# Molecular recognition of a YcgN family protein by a minibinder

The target was a YcgN family cysteine cluster protein from Pseudomonadota. Its binding site combined helices and loops bearing basic, aromatic and aliphatic side chains with the exposed edge of a strand.

Target sequence: MRDRFWEHYSLGELNRREWEALCDGCGQCCLKRRVADGEVTVYSVACELLDIDTARCRDYANRLHRVPTCHELTPVSVPRYQDRLPGTCAYVRVHRGQPLPSWHPLLAGDRTRMRRKGITVSHYAIPSGTLSRRQKERHVMSRWSVGKRQQPATAPHSRRSTANSGRER

Starting 64-residue minibinder: MMTELAQRFQAHMQRVFGGAPSEAEARDIYRVRQEVQRANGFVDPDLPRILKEAFEARIAELRQ

Backbone model:
């Protein structure tokens, strides 16, 4: 993998190893959500295929077939779905030119640090098979208007303007 | 009265901070968890309070 690739390249410029390393494994994109009337609602309720204890999909190969609301993340789809994805998602942050969270495995060296700090969904998510639709409304975790979610403070990026054809003098 | 989410979050934060062996680690956990809460836009007002209370309780334990 290229050194600090998340700071130097766009999502479309990443190779497969870099792409896969960018996912922190938090499991948040596998929480149930509803998008209606310009609003995103995220529940603390896990997708049917999520192994909550490990925050990993039990059937990754067939997930798009088995779960209609599951999405494949690609350099093209991340910009389309960014308002539905967690604000800590590394794909969203790289797309937006934002620094990775300090606990990200690429910065911390492994996933043990983020797990000890309680960042994965394993710490609060419940299985969807135990709840009716009405019961899920008691488990709202996050809600925001499409395009208006507050973003974390952005550290200055020396490279954030390279694509503007920012001709330097 | 806390939601079921808040009750589970409280128990979890107590376990996470209970594993912090020093004030430095407890502060690092607190800082990281604050970053997550700000980034994800949590709507349950109990979650920031629960995080702070678990942190402060652990600091107090470590100072005894």
């Amino acid at each position: 993998m290229r050194d600090r690739f998340w700071e130097h390249y766009s999502l479309g410029e990443l190779n497969r190893r870099e792409w896969e390393a960018l996912c922190d494994g938090c499991g948040q994109c596998c929480l149930k959500r509803r998008v209606a009337d310009g609003e995103v609602t995220v529940y603390s309720v896990a997708c049917e295929l999520l192994d909550i204890d490990t925050a990993r999909c039990r059937d990754y190969a067939n997930r798009l077939h088995r779960v209609p609301t599951c999405h494949e993340l690609t350099p093209v789809s991340v910009p389309r779905y960014q308002d539905r994805l967690p604000g800590t998602c590394a794909y969203v942050r790289v797309h937006r030119g934002q620094p990775l969270p300090s606990w990200h495995p690429l910065l911390a060296g492994d996933r043990t640090r983020m797990r000890r700090k309680g960042i994965t969904v394993s710490h609060y998510a419940i299985p969807s098979g135990t709840l009716s639709r009405r019961q899920k409304e008691r488990h709202v975790m996050s809600r925001w208007s499409v395009g208006k979610r507050q973003q974390p403070a952005t550290a200055p990026h020396s490279r954030r303007s390279t694509a503007n054809s920012g001709r330097e003098r | 009265m806390m939601t079921e989410l808040a009750q589970r979050f409280q128990a979890h934060m107590q376990r996470v901070f209970g594993g912090a062996p020093s004030e430095a680690e407890a502060r690092d956990i607190y800082r990281v968890r604050q970053e997550v809460q700000r980034a994800n836009g949590f709507v349950d007002p109990d979650l920031p309070r629960i995080l702070k209370e678990a942190f402060e309780a652990r600091i107090a334990e470590l100072r005894q």

All structures were computer models, and every effect on binding was predicted from them rather than measured. Each round compared a variant with the parent sequence, meaning the best design up to that point.

## Helix 1 and the basic patch

In round 1, G19S left predicted affinity about the same. Gly19, in the binder's first helix, had no steady partner, and serine only grazed the target's Arg116, suggesting a peripheral position. The swap was not kept.

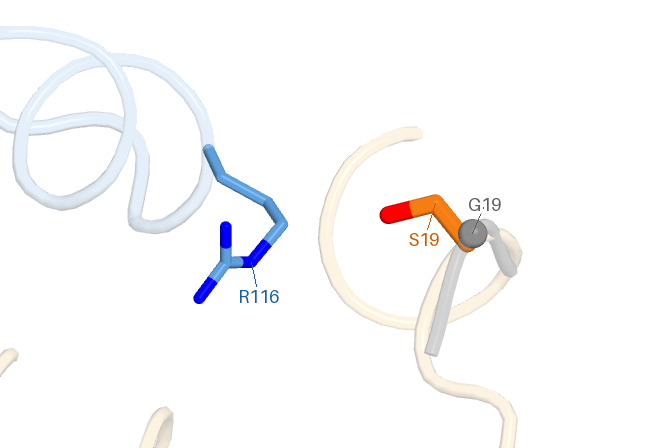
G19S beside the target's Arg116, with the old side chain gray, the new one orange and target residues blue. These views use one predicted model apiece and draw its polar contacts as dashes; some don't hold up in repeat predictions, and the text doesn't count them.

R8Y underperformed in silico in round 2. From helix 1, Arg8 had hydrogen-bonded to the backbone of the target's Tyr124 and rested against its Ile126. The tyrosine variant could not be placed reliably. A rigid ring may be a poor substitute for a flexible chain tipped with hydrogen-bond donors.

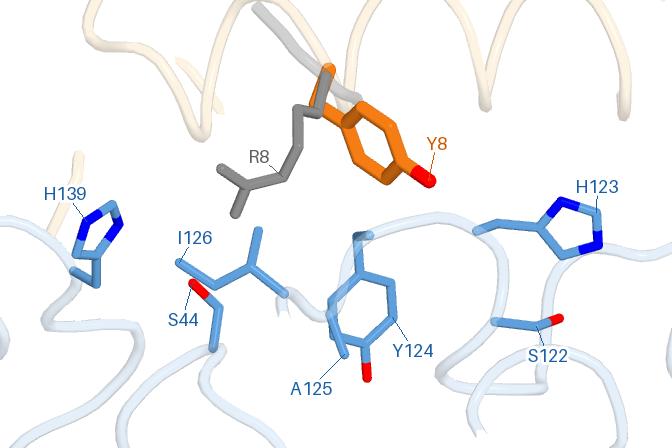
R8Y near the target's Tyr124, Ala125 and Ile126.

The charge reversal E25K made little difference to predicted affinity in round 3. Glu25, in helix 2, had formed a salt bridge with the target's Lys117. Lysine found no lasting partner, while the binder's Arg33 gained a hydrogen bond to the Lys117 backbone. The bridge seemed dispensable or compensated, and the parent sequence kept Glu25.

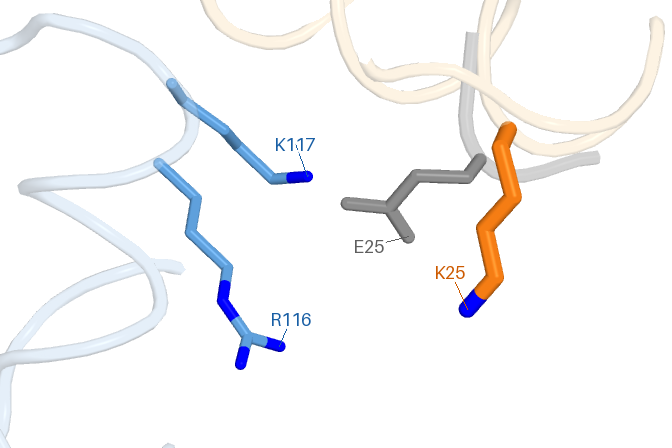
E25K near the target's Arg116 and Lys117.

Predicted affinity fell with V32W in round 4. Val32 of helix 2 had nestled among the target's Trp103, Lys117 and Ile119. No dependable arrangement emerged with tryptophan, whose indole was probably too large for that space.

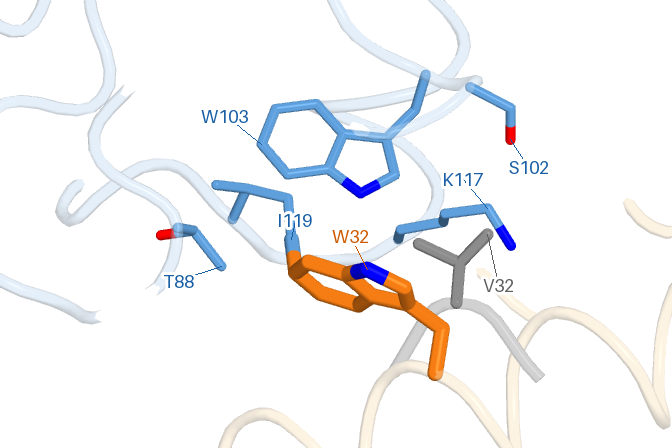
V32W among the target's Trp103, Lys117 and Ile119.

Round 5 combined V32N+D44T, which underperformed in silico. Asparagine put an amide in place of the packed valine, while threonine replaced a binder loop aspartate that had only brushed the target's Met141. The binding geometry became uncertain, and neither swap could be blamed alone.

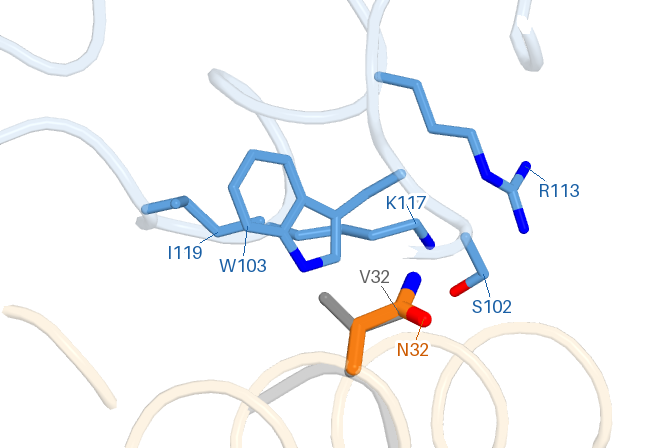
V32N, with the variant laid onto the earlier design's pose, near the target's Trp103, Lys117 and Ile119.

In round 6, R8M+V16D lowered predicted affinity. Methionine lacked the donors with which the binder's Arg8 had reached the backbone of the target's Tyr124. Further along helix 1, aspartate replaced a valine that had leaned on the target's Lys117, trading nonpolar surface for charge. Either change might have hurt, but the modelled complex was too uncertain to tell.

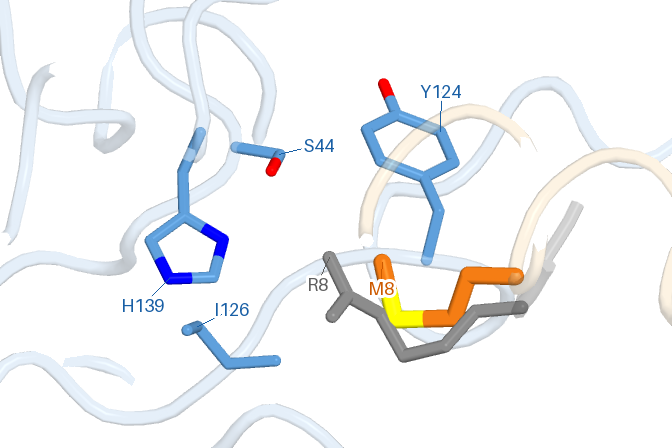
R8M near the target's Tyr124, Ile126 and His139.

## The loop at the strand edge

With F42Y, in round 7, predicted affinity rose sharply, and the variant became the parent sequence. Both rings lay against the target's Met141 from the loop after helix 2, so the local contact did not explain the gain. Elsewhere, the binder's Glu4 gained packing against the target's Ile126, and Arg8 of the binder gained packing against the target's Tyr124 and a hydrogen bond to its Ala125 backbone. The binder's His12 lost its hydrogen bond to the target's His123, and Val32 of the binder parted from the target's Ile119. The added hydroxyl may have suited the polar surroundings of the ring and subtly reseated the binder.

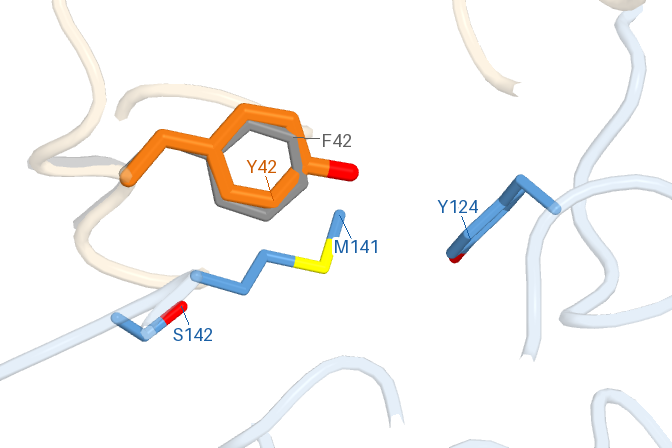
F42Y beside the target's Tyr124, Met141 and Ser142.

## The face of helix 2

I29Y, made on the Tyr42 parent sequence, greatly underperformed in silico in round 8. Ile29 had only skimmed the target's Arg116 and Lys117, whereas tyrosine pressed against Lys117. However, the binder's Leu5, Arg8 and Leu47 lost their respective contacts with the target's Ser44, Ala125 backbone and Met141. The larger ring may have levered distant parts of the interface apart.

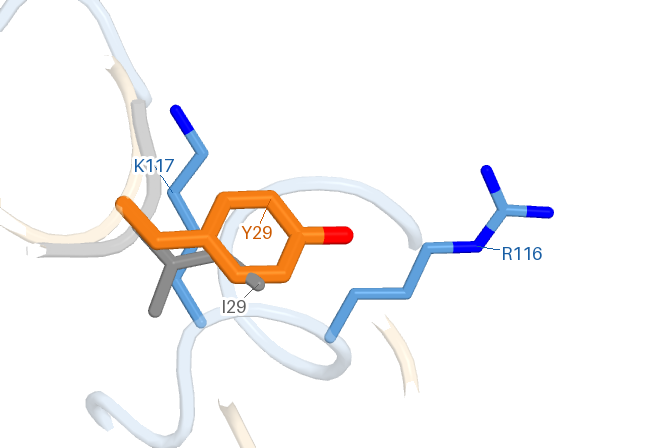
I29Y beside the target's Arg116 and Lys117.

Round 9 tested V36I, and predicted affinity fell. The binder's Val36 had touched the target's Trp103, and isoleucine reached its Ile119 as well. Yet the contacts that Glu4 and Arg8 of the binder had gained in round 7 disappeared, and Arg8 bonded to the target's Tyr124 backbone instead. Even one extra carbon here appeared to disturb helix 1.

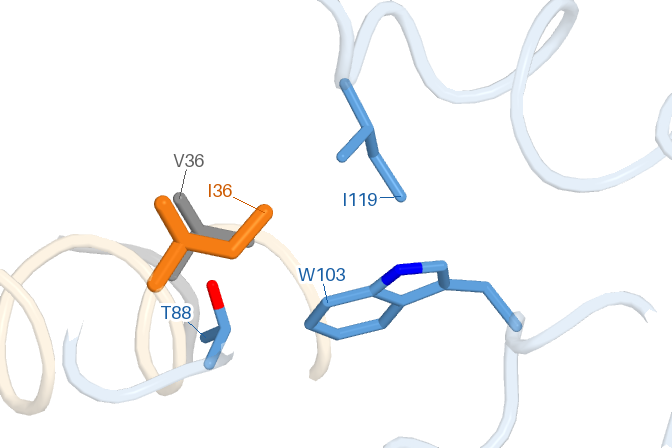
V36I among the target's Thr88, Trp103 and Ile119.

E35I underperformed the parent sequence in silico in round 10. The binder's Glu35 had made only glancing contact with the target's Arg93 and Trp103. Isoleucine engaged neither, and the binder's Asn40 lost a hydrogen bond to the target's Thr88 backbone. An acid probably suited the neighborhood of an arginine better than a hydrocarbon did.

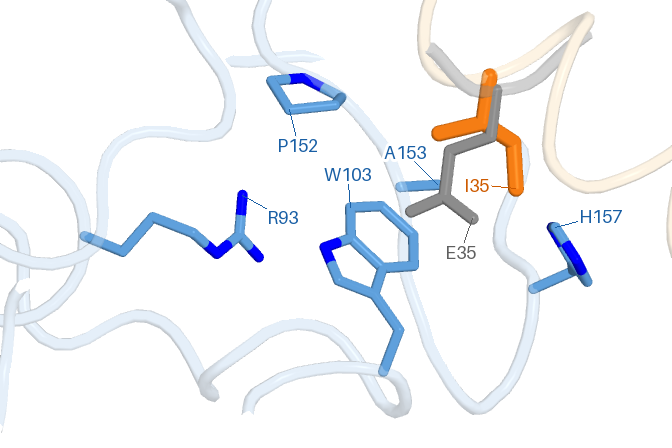
E35I near the target's Arg93 and Trp103.

Predicted affinity dropped with R33T in round 11. The binder's Arg33 had hydrogen-bonded to the target backbone at Lys117 and Gly118, but threonine scarcely reached Lys117. Other contacts shifted both ways: the binder's Tyr42 gained a hydrogen bond to the target's Tyr124, for example, while its own Arg8 lost the bond to the target's Ala125. Threonine was probably too short to serve the two backbone carbonyls.

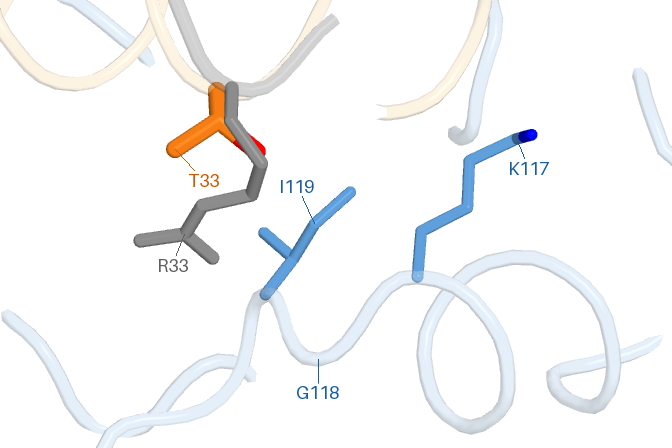
R33T beside the target's Lys117, Gly118 and Ile119.

## Polar side chains along both helices

In round 12, D28M+N40L brought a steep fall in predicted affinity. In helix 2, Asp28 had formed a salt bridge with the target's Lys117. Asn40, at the end of that helix, had hydrogen-bonded to the target's Gln28 and the backbone of its Gly87 and Thr88, with a further main-chain bond to the target's Ser142. Neither nonpolar replacement could reproduce the side-chain interactions, and no convincing bound arrangement emerged. The share of each swap remained unresolved.

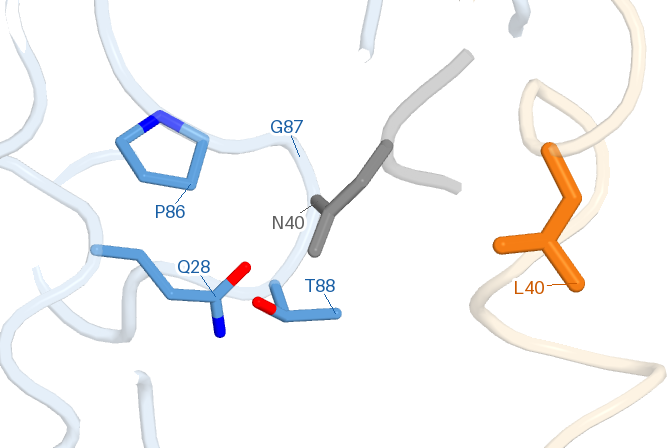
N40L, with the variant laid onto the earlier design's pose, near the target's Gln28, Gly87 and Thr88.

H12Y underperformed by a wide margin in silico in round 13. His12 of helix 1 had fitted against the target's Gly118, His123 and Tyr124, hydrogen-bonding to the Gly118 backbone. Tyrosine kept all of this except the Tyr124 contact, but the binder's Glu4, Leu5 and Arg8 each lost packing. The longer ring may have pushed the start of helix 1 away from the target.

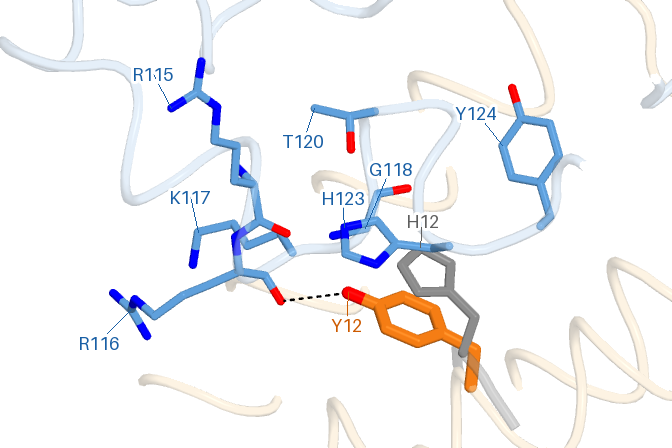
H12Y among the target's Gly118, His123 and Tyr124.

The truncation E4A reduced predicted affinity in round 14. Glu4, early in helix 1, had lain against the target's Ile126, whereas alanine made no stable contact. The binder's Arg8 also moved its hydrogen bond along the target backbone from Ala125 to Tyr124. The result suggested that a charged side chain could contribute through packing.

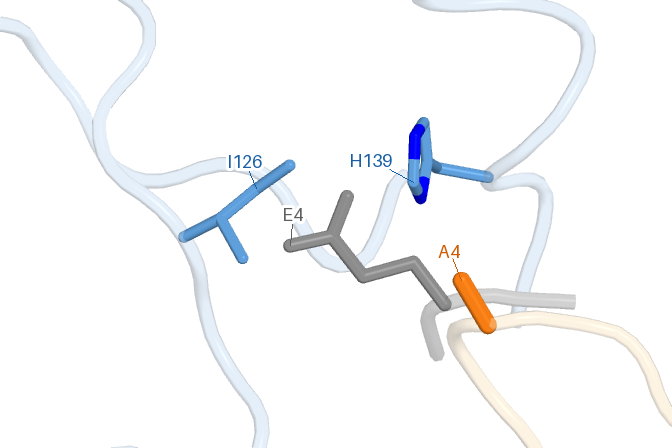
E4A near the target's Ile126 and His139.

Predicted affinity fell heavily with N40V in round 15. Valine had no amide to offer the target's Gln28, Gly87 and Thr88, and the binder could no longer be positioned with confidence. This single swap isolated position 40 and, consistent with round 12, pointed to the importance of its hydrogen bonds.

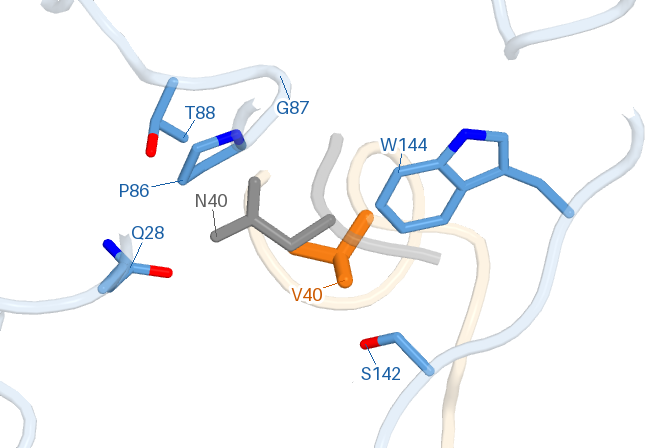
N40V, with the variant laid onto the earlier design's pose, near the target's Gln28, Gly87, Thr88 and Ser142.

In round 16, E4W underperformed in silico. Tryptophan preserved the contact with the target's Ile126 and added one with its His139, while the binder's Leu47 lost touch with the target's Met141. Since both alanine and tryptophan fell short, glutamate's charge or flexibility may have mattered, although the contacts did not establish this.

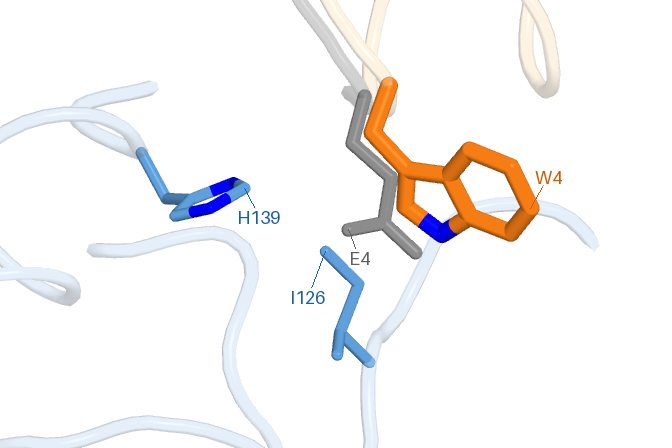
E4W near the target's Ile126 and His139.

V32S+R33Q outperformed the parent sequence in silico in round 17, and both helix 2 swaps were kept. Ser32 retained valine's packing against the target's Trp103 and Lys117 and added a hydrogen bond to Lys117. Gln33 preserved arginine's bonds to the target backbone at Lys117 and Gly118, while removing a positive charge near a basic surface. Either feature could have helped, as neither swap was tested alone. Elsewhere, the binder's Val16 and Ile29 gained packing and its Glu35 formed a salt bridge with the target's Arg93, although the binder's Asn40 and Leu47 lost their contacts with the target's Gln28 and Met141, respectively.

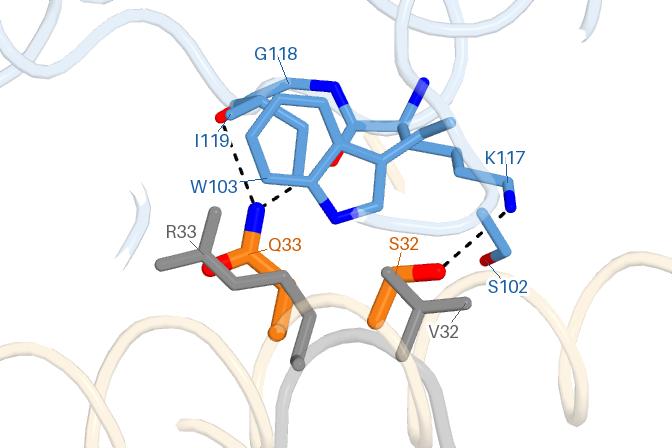
V32S+R33Q beside the target's Trp103, Lys117, Gly118 and Ile119.

## The interface as a whole

The best design carried V32S+R33Q+F42Y and far outperformed the starting design in silico.

Its sequence was: MMTELAQRFQAHMQRVFGGAPSEAEARDIYRSQQEVQRANGYVDPDLPRILKEAFEARIAELRQ

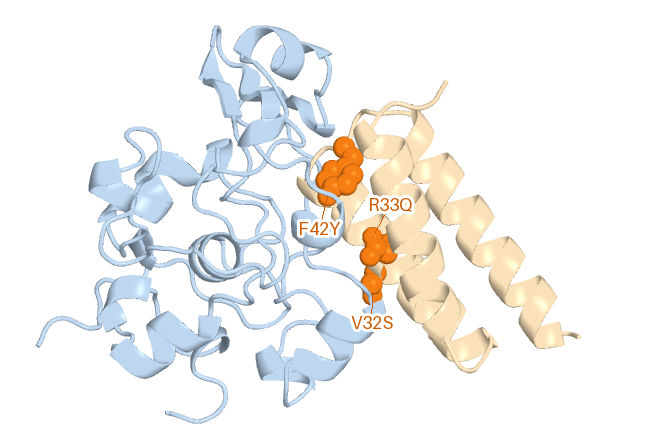
The whole final complex, with the target pale blue, the binder pale orange and side chains that differ from the start as orange spheres.

This confidently modelled interface had three parts. Along helix 1, the predictions favored Glu4, Arg8 and His12, facing the target's stretch from Gly118 to Ile126. The glutamate supplied packing, while the long arginine and compact histidine each combined packing with a hydrogen bond to the target backbone.

Along helix 2, they favored modest side chains against the target's Trp103, Lys117 and Ile119: isoleucine at 29, valine at 36, and serine at 32 paired with glutamine at 33, a donor long enough to reach the backbone. The binder's acidic Asp28 and Glu35 complemented the target's Lys117 and Arg93, and position 40 called for asparagine's amide beside the target's Gly87 and Thr88.

In the loop, the predictions strongly favored tyrosine over phenylalanine at 42. In the final model it covered the target's Met141 and hydrogen-bonded to the target's Gln28 and Tyr124. On either side, the binder's Gly41 and Val43 paired backbone to backbone with the target strand at Arg143 and Met141.

The predictions argued against large aromatic replacements at binder positions 4, 8, 12, 29 and 32, extra bulk at 36, short side chains at 4 and 33, and nonpolar ones at 35 and 40. More local contact repeatedly came with losses elsewhere and lower predicted affinity, so the favored side chains were those that fitted their own site while leaving the rest of the binder well seated.